Mutating a nanobody against an MmcQ/YjbR family DNA-binding protein

Target, an MmcQ/YjbR family DNA-binding protein from Microbacteriaceae: MAVLDDVRALGAELERSYHAYVRGRLKFRVGQMVYVAFSLDEAVMGFAFPKEERAALVAGNPRKFQMPSESELRFNWVHADLAVLKPSEARELVVDAWRMVVPAKLARAYDLAHPTGPH

Starting nanobody, numbered sequentially rather than by an antibody scheme: QVQLQESGGGLVQAGGSLRLSCTTSGLLSSIRELSWFRQAPGEEREFVGAIDLIGGDLDYADSVKGRFTISRDNAKNTFYLQMNSLKTEDTAVYYCAALPFLVGIRGESPFYWGQGTQVTVSS

In silico complex, binder last:
Amino acid sequence: MAVLDDVRALGAELERSYHAYVRGRLKFRVGQMVYVAFSLDEAVMGFAFPKEERAALVAGNPRKFQMPSESELRFNWVHADLAVLKPSEARELVVDAWRMVVPAKLARAYDLAHPTGPH
Amino acid sequence: QVQLQESGGGLVQAGGSLRLSCTTSGLLSSIRELSWFRQAPGEEREFVGAIDLIGGDLDYADSVKGRFTISRDNAKNTFYLQMNSLKTEDTAVYYCAALPFLVGIRGESPFYWGQGTQVTVSS
């Protein structure tokens, strides 16, 4: 809940990014691409993440990160427990997810402007 | 995770050509974009050009368009900058860089950087 509030503005401020609600669930989109989605109870943040690397992420910190549902396994997607994330970690995950759904030129421009990360 | 090493720099006369190489190693599947930057003494690091590893799209700074060409040899894990029609203002340390998909989760700099290679263009 507190972590969600910290990233809510970021999901609207990143270039081409906007909020969407689907059945009461907050999502961050670029065009038609959902790159962050929150569970209805706001306990879980799903986010775009390379599927080739997510098992290692989960194994390295299984309290913070969990594999997505069976139906989500084919997608570049992973879950995080919002109660365990620090606000700065959540911001970094959101920017990484946004980076995956925008053109490389736009991601590069963002990173040149933020050489030490998003906050 | 990714290591970059530049080579091919040196002294060349204006109007000449050089080819820089960047050998890449490590987890290349984690990389979104490979790029070249340069930095002259007393100046900020300047974007030169890039290749998006997803679609192969190329991007160049206006100051080098038509003179510089980026290419790759995937069999050698090598990324090139062909520099033609060199000018004295092209004198700089040239860096190859890799922009990963995952930057912020580790709290590190956004780019992986090579060590740099000096290019000096004499009149």

All structures and binding effects here were predicted by computation, not measured in a laboratory.

1. Mutant A50D+G107H+S109F had lower predicted affinity than the starting nanobody, which remained the working design. A50 in CDR2 had only grazed target R108, and the two CDR3 residues had made no steady contact. The mutant gave no reliable pose, and the old contacts did not explain the loss.

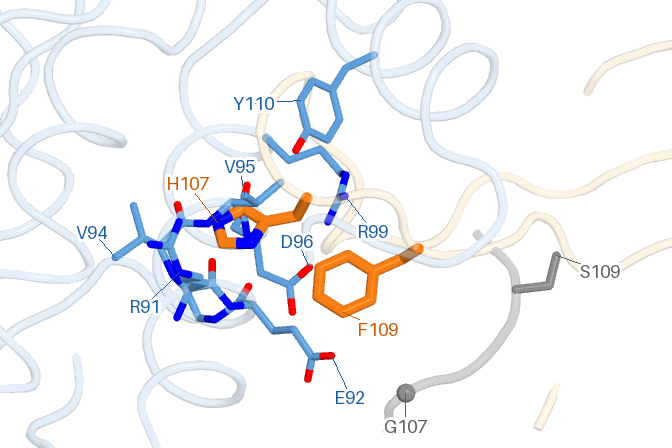
S109F and G107H overlaid on the earlier pose near target E92, D96 and R99, with old side chains gray, new ones orange and target residues blue. In every panel, a dashed line is a polar contact in that particular model; a bond that most other predictions lack is treated as absent in the text.

2. R32K+S109Y was predicted to disfavor binding. R32 in CDR1 had hydrogen-bonded to the target backbone at R99 and V102 and rested on A104, while S109 had no stable partner. Lysine keeps the charge but may not reproduce arginine's spread of hydrogen bonds, though no dependable pose emerged to check this.

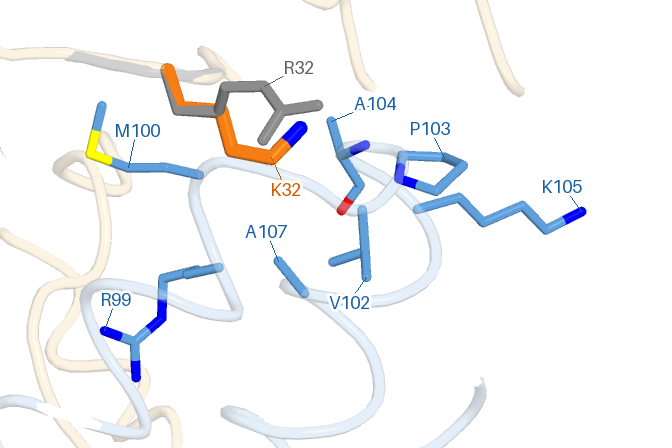
R32K overlaid on the earlier pose beside target R99, V102 and A104.

3. The CDR3 mutant F101L+I105V was a stronger predicted binder and became the working design. V105 kept the backbone hydrogen bond to target D96 and added packing against F49. L101 brushed target P50 and M100 as well as D96 and R99. Smaller hydrophobic side chains perhaps seated the loop better, although binder D59 lost its packing and salt bridge with target K105.

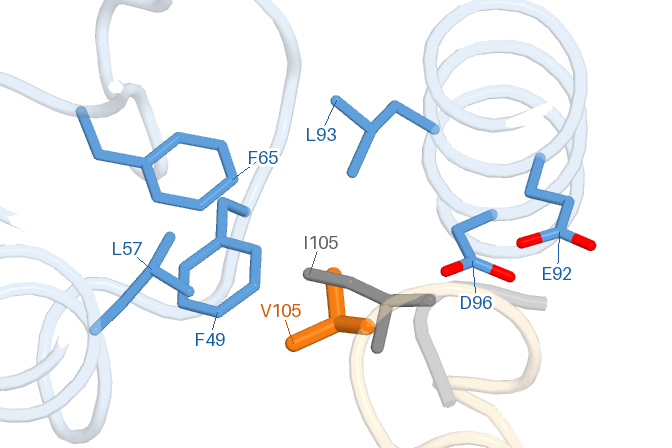
I105V near target F49, L93 and D96.

4. With L102Y+V105T, the modelled hold on the target was far weaker. Both original residues had leaned on target F49, and the mutant could not be placed with confidence. Each mutation brought a hydroxyl group to a hydrophobic contact, a plausible cost.

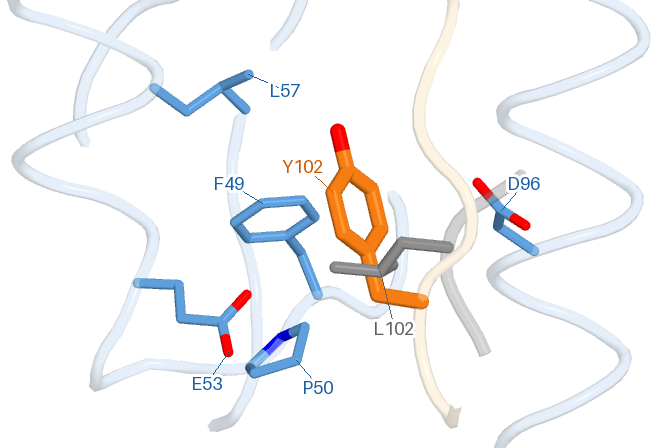
L102Y near target F49, P50 and D96.

5. S29R+R32A+E33Q+G104E made the binder much less sticky in the prediction, and its pose was uncertain. S29 had barely reached target E53. The other mutations removed R32's hydrogen-bonding side chain, neutralized E33's salt bridge to target R108, and put an acid where G104's backbone had bonded to the acidic target D96. Any of these could have hurt.

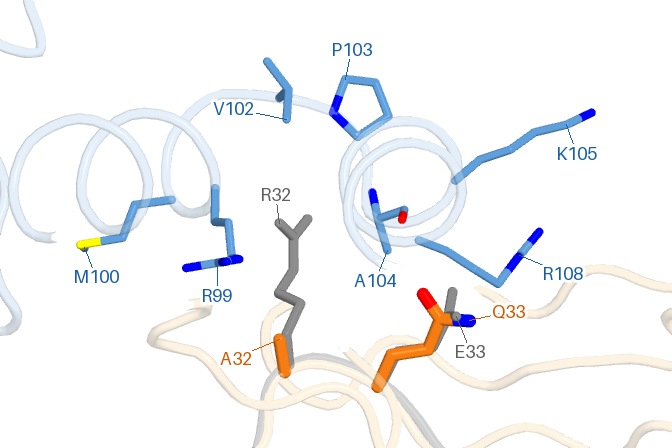
E33Q and R32A overlaid on the earlier pose near target R99, V102 and R108.

6. R32L+I54R+S109P sent predicted affinity sharply up and became the working design. L32 gave up the arginine's hydrogen bonds and packed against target R99. Position 54 in CDR2, previously without a steady contact, now bonded through arginine to the target backbone at R99, M100 and V102, apparently taking over the job. Arginine suits such a site because it can donate to several carbonyls at once. P109 had no steady partner, while binder D52 gained a hydrogen bond to the target's A104 backbone and binder L102 gained packing on D96.

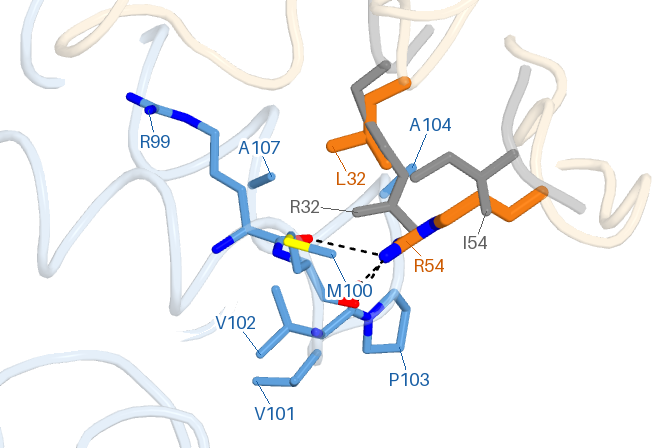
R32L and I54R beside target R99, M100 and V102.

7. L32F+P100F+R106P strongly disfavored binding in the model, leaving no trustworthy pose. L32 had packed on target R99, P100 had skimmed it, and R106 had formed a salt bridge with target E53. Added bulk near R99 or a proline constraining CDR3 might have been responsible.

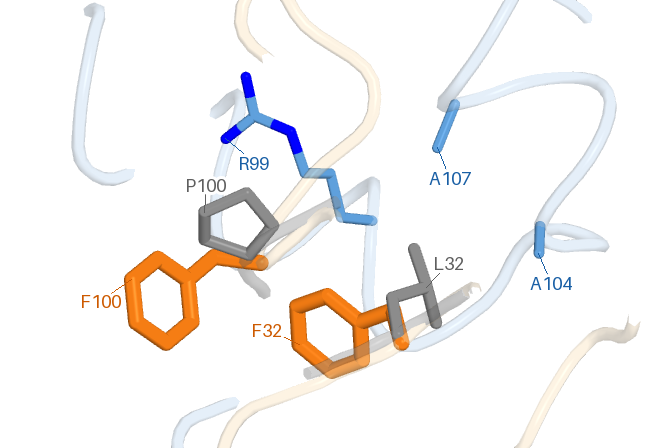
L32F and P100F overlaid on the earlier pose near target R99 and A104.

8. S30R+E33D+V103R+R106Y was predicted to bind more strongly and became the working design. At target E53, R30 replaced serine's hydrogen bond with a salt bridge and packing, while Y106 traded a salt bridge for a hydrogen bond. The shorter D33 still paired with target R108. R103 kept its backbone bond to target D96, added a salt bridge to D111 and bonded to the backbone of H114 and P115. The gains seemingly outweighed its closeness to the like-charged target R99 and the loss of binder P110 and F111 packing on D111.

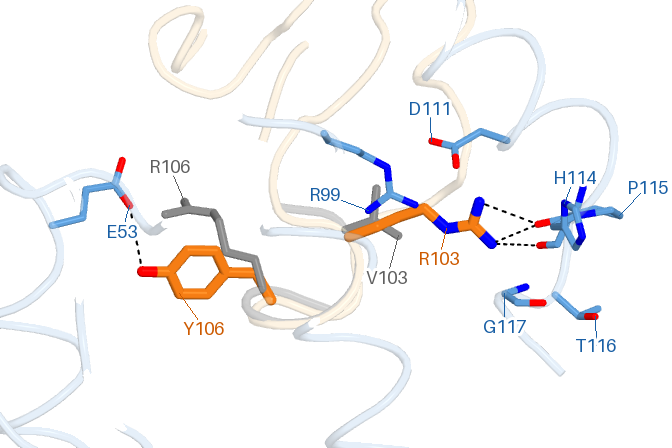
V103R and R106Y with target E53, R99, D111, H114 and P115.

9. In D33Y+D52N+D59P+P110F, the computed grip was much weaker and no pose was convincing. D33 and D59 had both formed salt bridges with target R108, D52 had bonded to the backbone of A104, and P110 had rested on P115. Stripping three acids from opposite a basic patch was a likely cause.

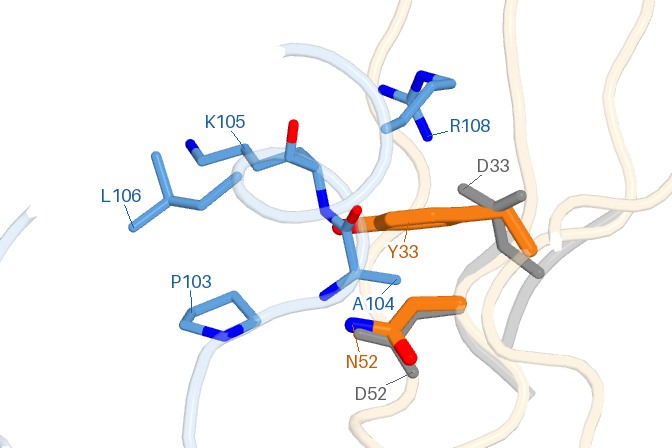
D33Y and D52N overlaid on the earlier pose near target A104, K105 and R108.

10. P100F+L101F+L102G left the binder predicted to be less sticky. F100 lost proline's faint contacts, and F101 packed on target F49, P50 and M100 instead of R99 and M100. G102 bonded to target D96 through its backbone but surrendered leucine's packing on F49, P50 and D96. Binder R103 gained a salt bridge to target E92 and packing on T116, while losing packing on R99 and D111. The new contacts apparently did not repay the old.

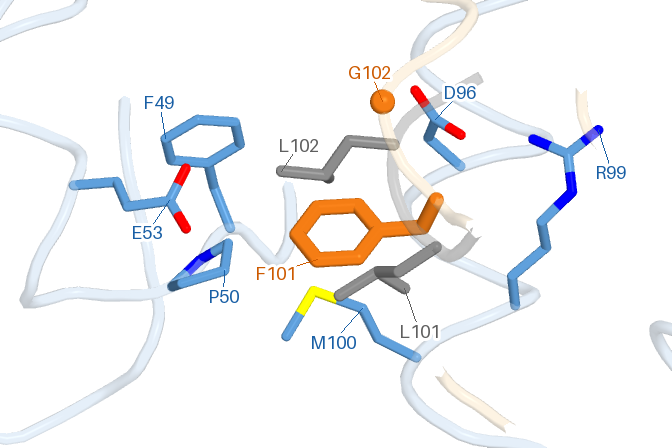
L101F and L102G near target F49, P50, D96 and M100.

11. Predicted affinity fell steeply for R54G+L102P+R103F, which had no reliable pose. Neither glycine nor phenylalanine could supply the arginines' side-chain bonds to the target backbone, or R103's salt bridge with target D111. Proline also replaced the leucine lying on target F49 and P50.

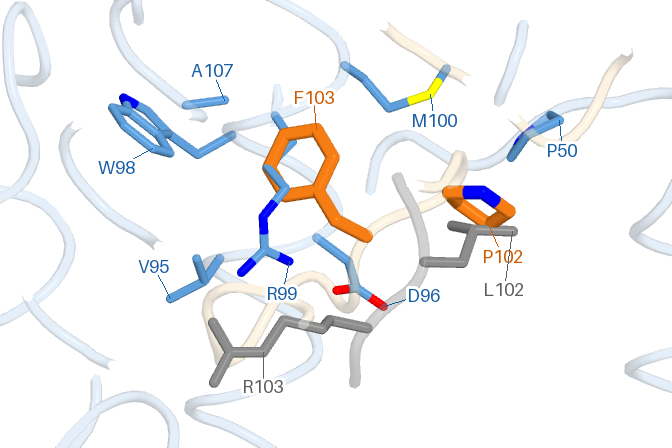
R103F and L102P overlaid on the earlier pose near target P50, D96 and R99.

12. L99Y+P110F was computed to disfavor binding heavily. Y99 retained leucine's packing on target A107, R108 and D111 and added hydrogen bonds to all three, while F110 still lay on P115. However, binder R103 lost its packing on D111 and its bonds to the H114 and P115 backbone. The larger rings may have crowded it out, so extra hydrogen bonds at one position were no guarantee of improvement.

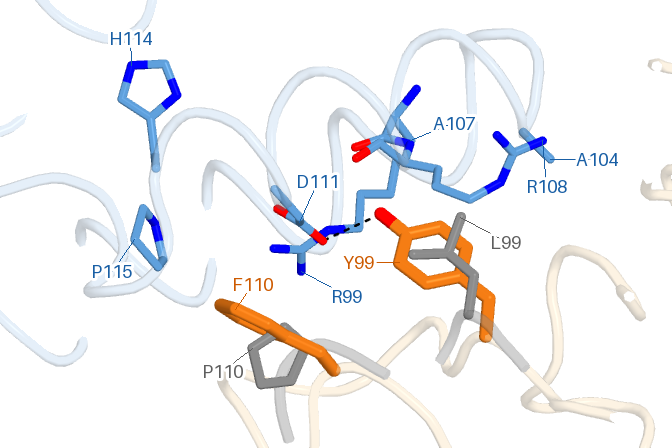
L99Y and P110F beside target A107, R108, D111 and P115.

13. D33Y+R103Y+G104P was a far weaker predicted binder, with no confident placement. The tyrosines removed the charges that had paired with target R108 and D111. Proline lacks a backbone NH, so it probably could not preserve G104's bond to target D96.

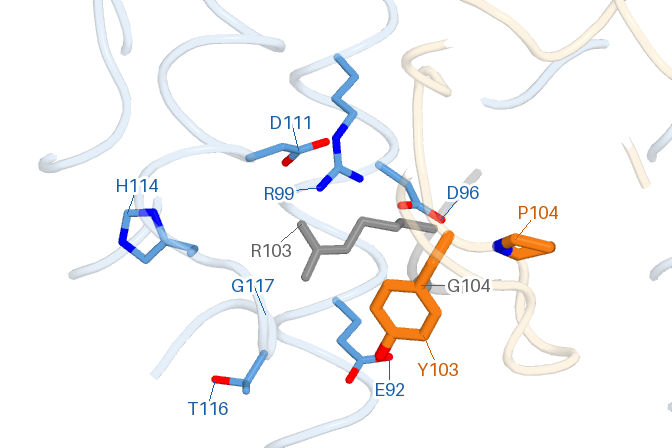
R103Y and G104P overlaid on the earlier pose near target D96, R99 and D111.

14. With R30Q+D59L+F111L, the predicted hold weakened greatly and the pose was unresolved. R30 and D59 had formed salt bridges with target E53 and R108, respectively, which neutral residues cannot do. F111 had covered target R108 and L112, where leucine would offer less surface.

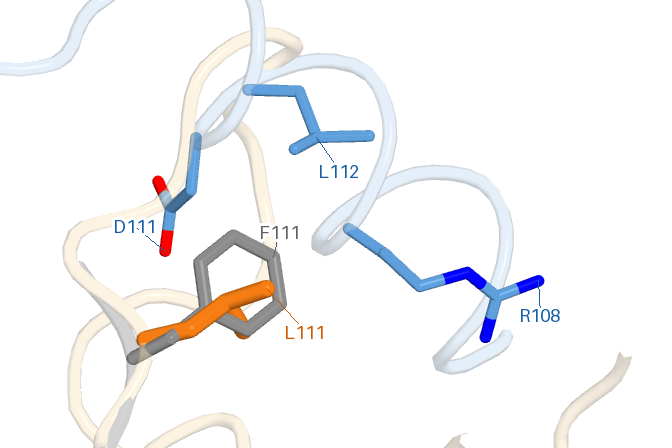
F111L overlaid on the earlier pose near target R108, D111 and L112.

15. R30I+G104L reduced the binder's modelled stickiness. I30 scarcely reached target E53, losing the salt bridge. L104 packed on target E89, E92 and L93 but lacked glycine's backbone bond to D96. Binder F111 regained packing on target D111, yet V105 left F49, Y106 left E53, and R103 lost its bond to P115. Making room for leucine may have shifted CDR3.

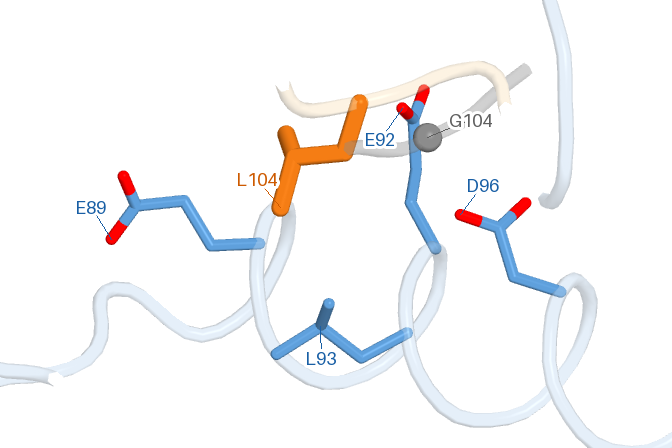
G104L beside target E89, E92, L93 and D96.

16. R103S+F111S showed a large drop in predicted affinity and no dependable pose. Serine was presumably too short to replace either R103's reach to target D111, H114 and P115 or F111's packing on R108 and L112.

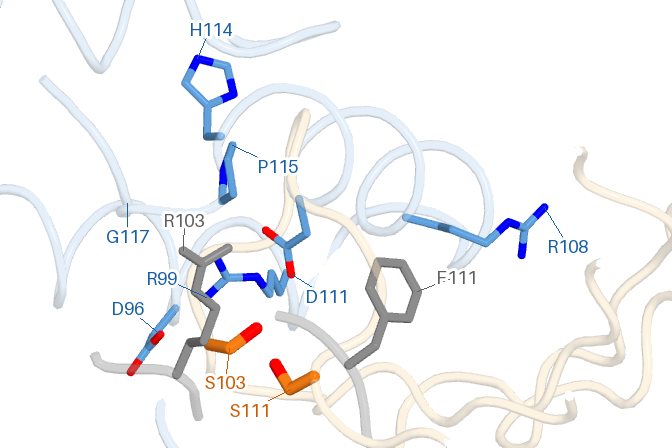
R103S and F111S overlaid on the earlier pose near target R108, D111 and P115.

17. R30K+D33R+R103G+G104S was predicted to work strongly against binding, and its pose was uncertain. K30 kept the charge that had paired with target E53, but R33 put a positive charge where aspartate had met target R108. R103's side chain vanished, and serine replaced a glycine bonded to target D96. Repulsion and lost anchoring were both plausible.

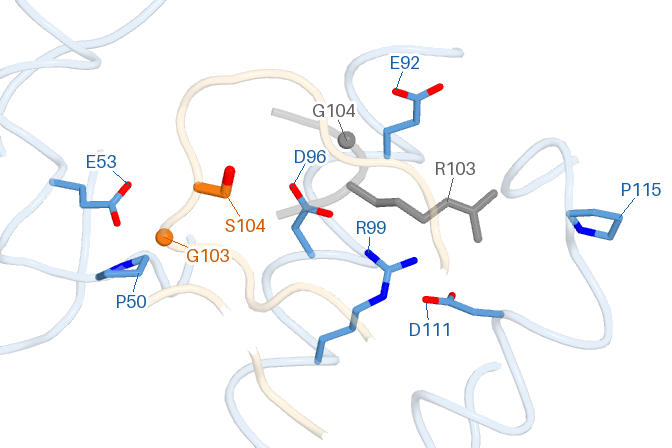
R103G and G104S overlaid on the earlier pose near target D96, R99 and D111.

18. R54L+L99G+R103V was expected to bind much more weakly and could not be positioned reliably. It removed both arginines that had bonded to the target backbone, along with L99's packing on target A107, R108 and D111. Their separate costs could not be told apart.

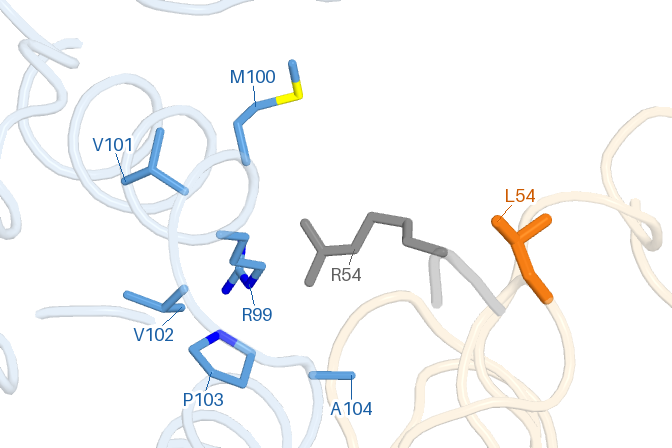
R54L overlaid on the earlier pose near target R99, M100 and V102.

The best design overall was mutant 8, which also carried the mutations of mutants 3 and 6. It had a confidently modelled interface and far better predicted binding than the start.

Final sequence: QVQLQESGGGLVQAGGSLRLSCTTSGLLSRILDLSWFRQAPGEEREFVGAIDLRGGDLDYADSVKGRFTISRDNAKNTFYLQMNSLKTEDTAVYYCAALPLLRGVYGEPPFYWGQGTQVTVSS

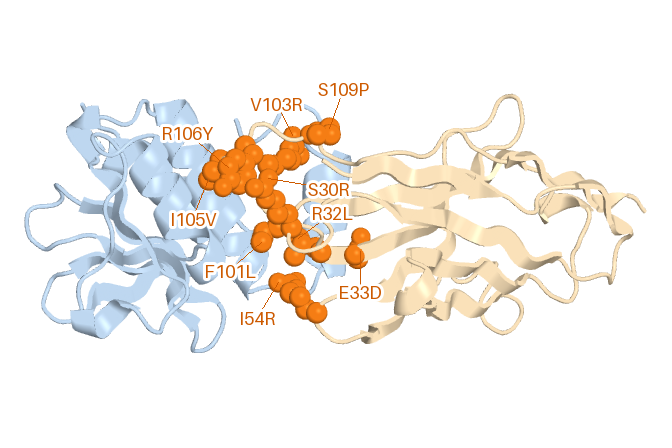
The whole final complex, with the target pale blue, the binder pale orange and side chains that differ from the start as orange spheres.

Because mutations always came in groups, each positional preference was an inference. The predictions favored a binder that met the target's charges and exposed backbone: R54 for the backbone at R99, M100 and V102; R103 for D111 and the backbone at H114 and P115; R30 and Y106 for E53; acids at 33 and 59 for R108; and D52 for A104.

They also favored moderately sized hydrophobic side chains: binder L102 and V105 on target F49, L32 and L101 on R99, and L99 along A107, R108 and D111. The binder's aromatic F111 and framework F37 and F47 covered target R108 and L112. The binder backbone from 103 to 105 bonded to target D96, with glycine preferred at 104.

The predictions argued against removing the arginines at 54 and 103, neutralizing or reversing the acids facing target R108, adding hydroxyls against target F49, and putting bulky rings at binder positions 99, 100 and 110, or prolines at 102, 104 and 106.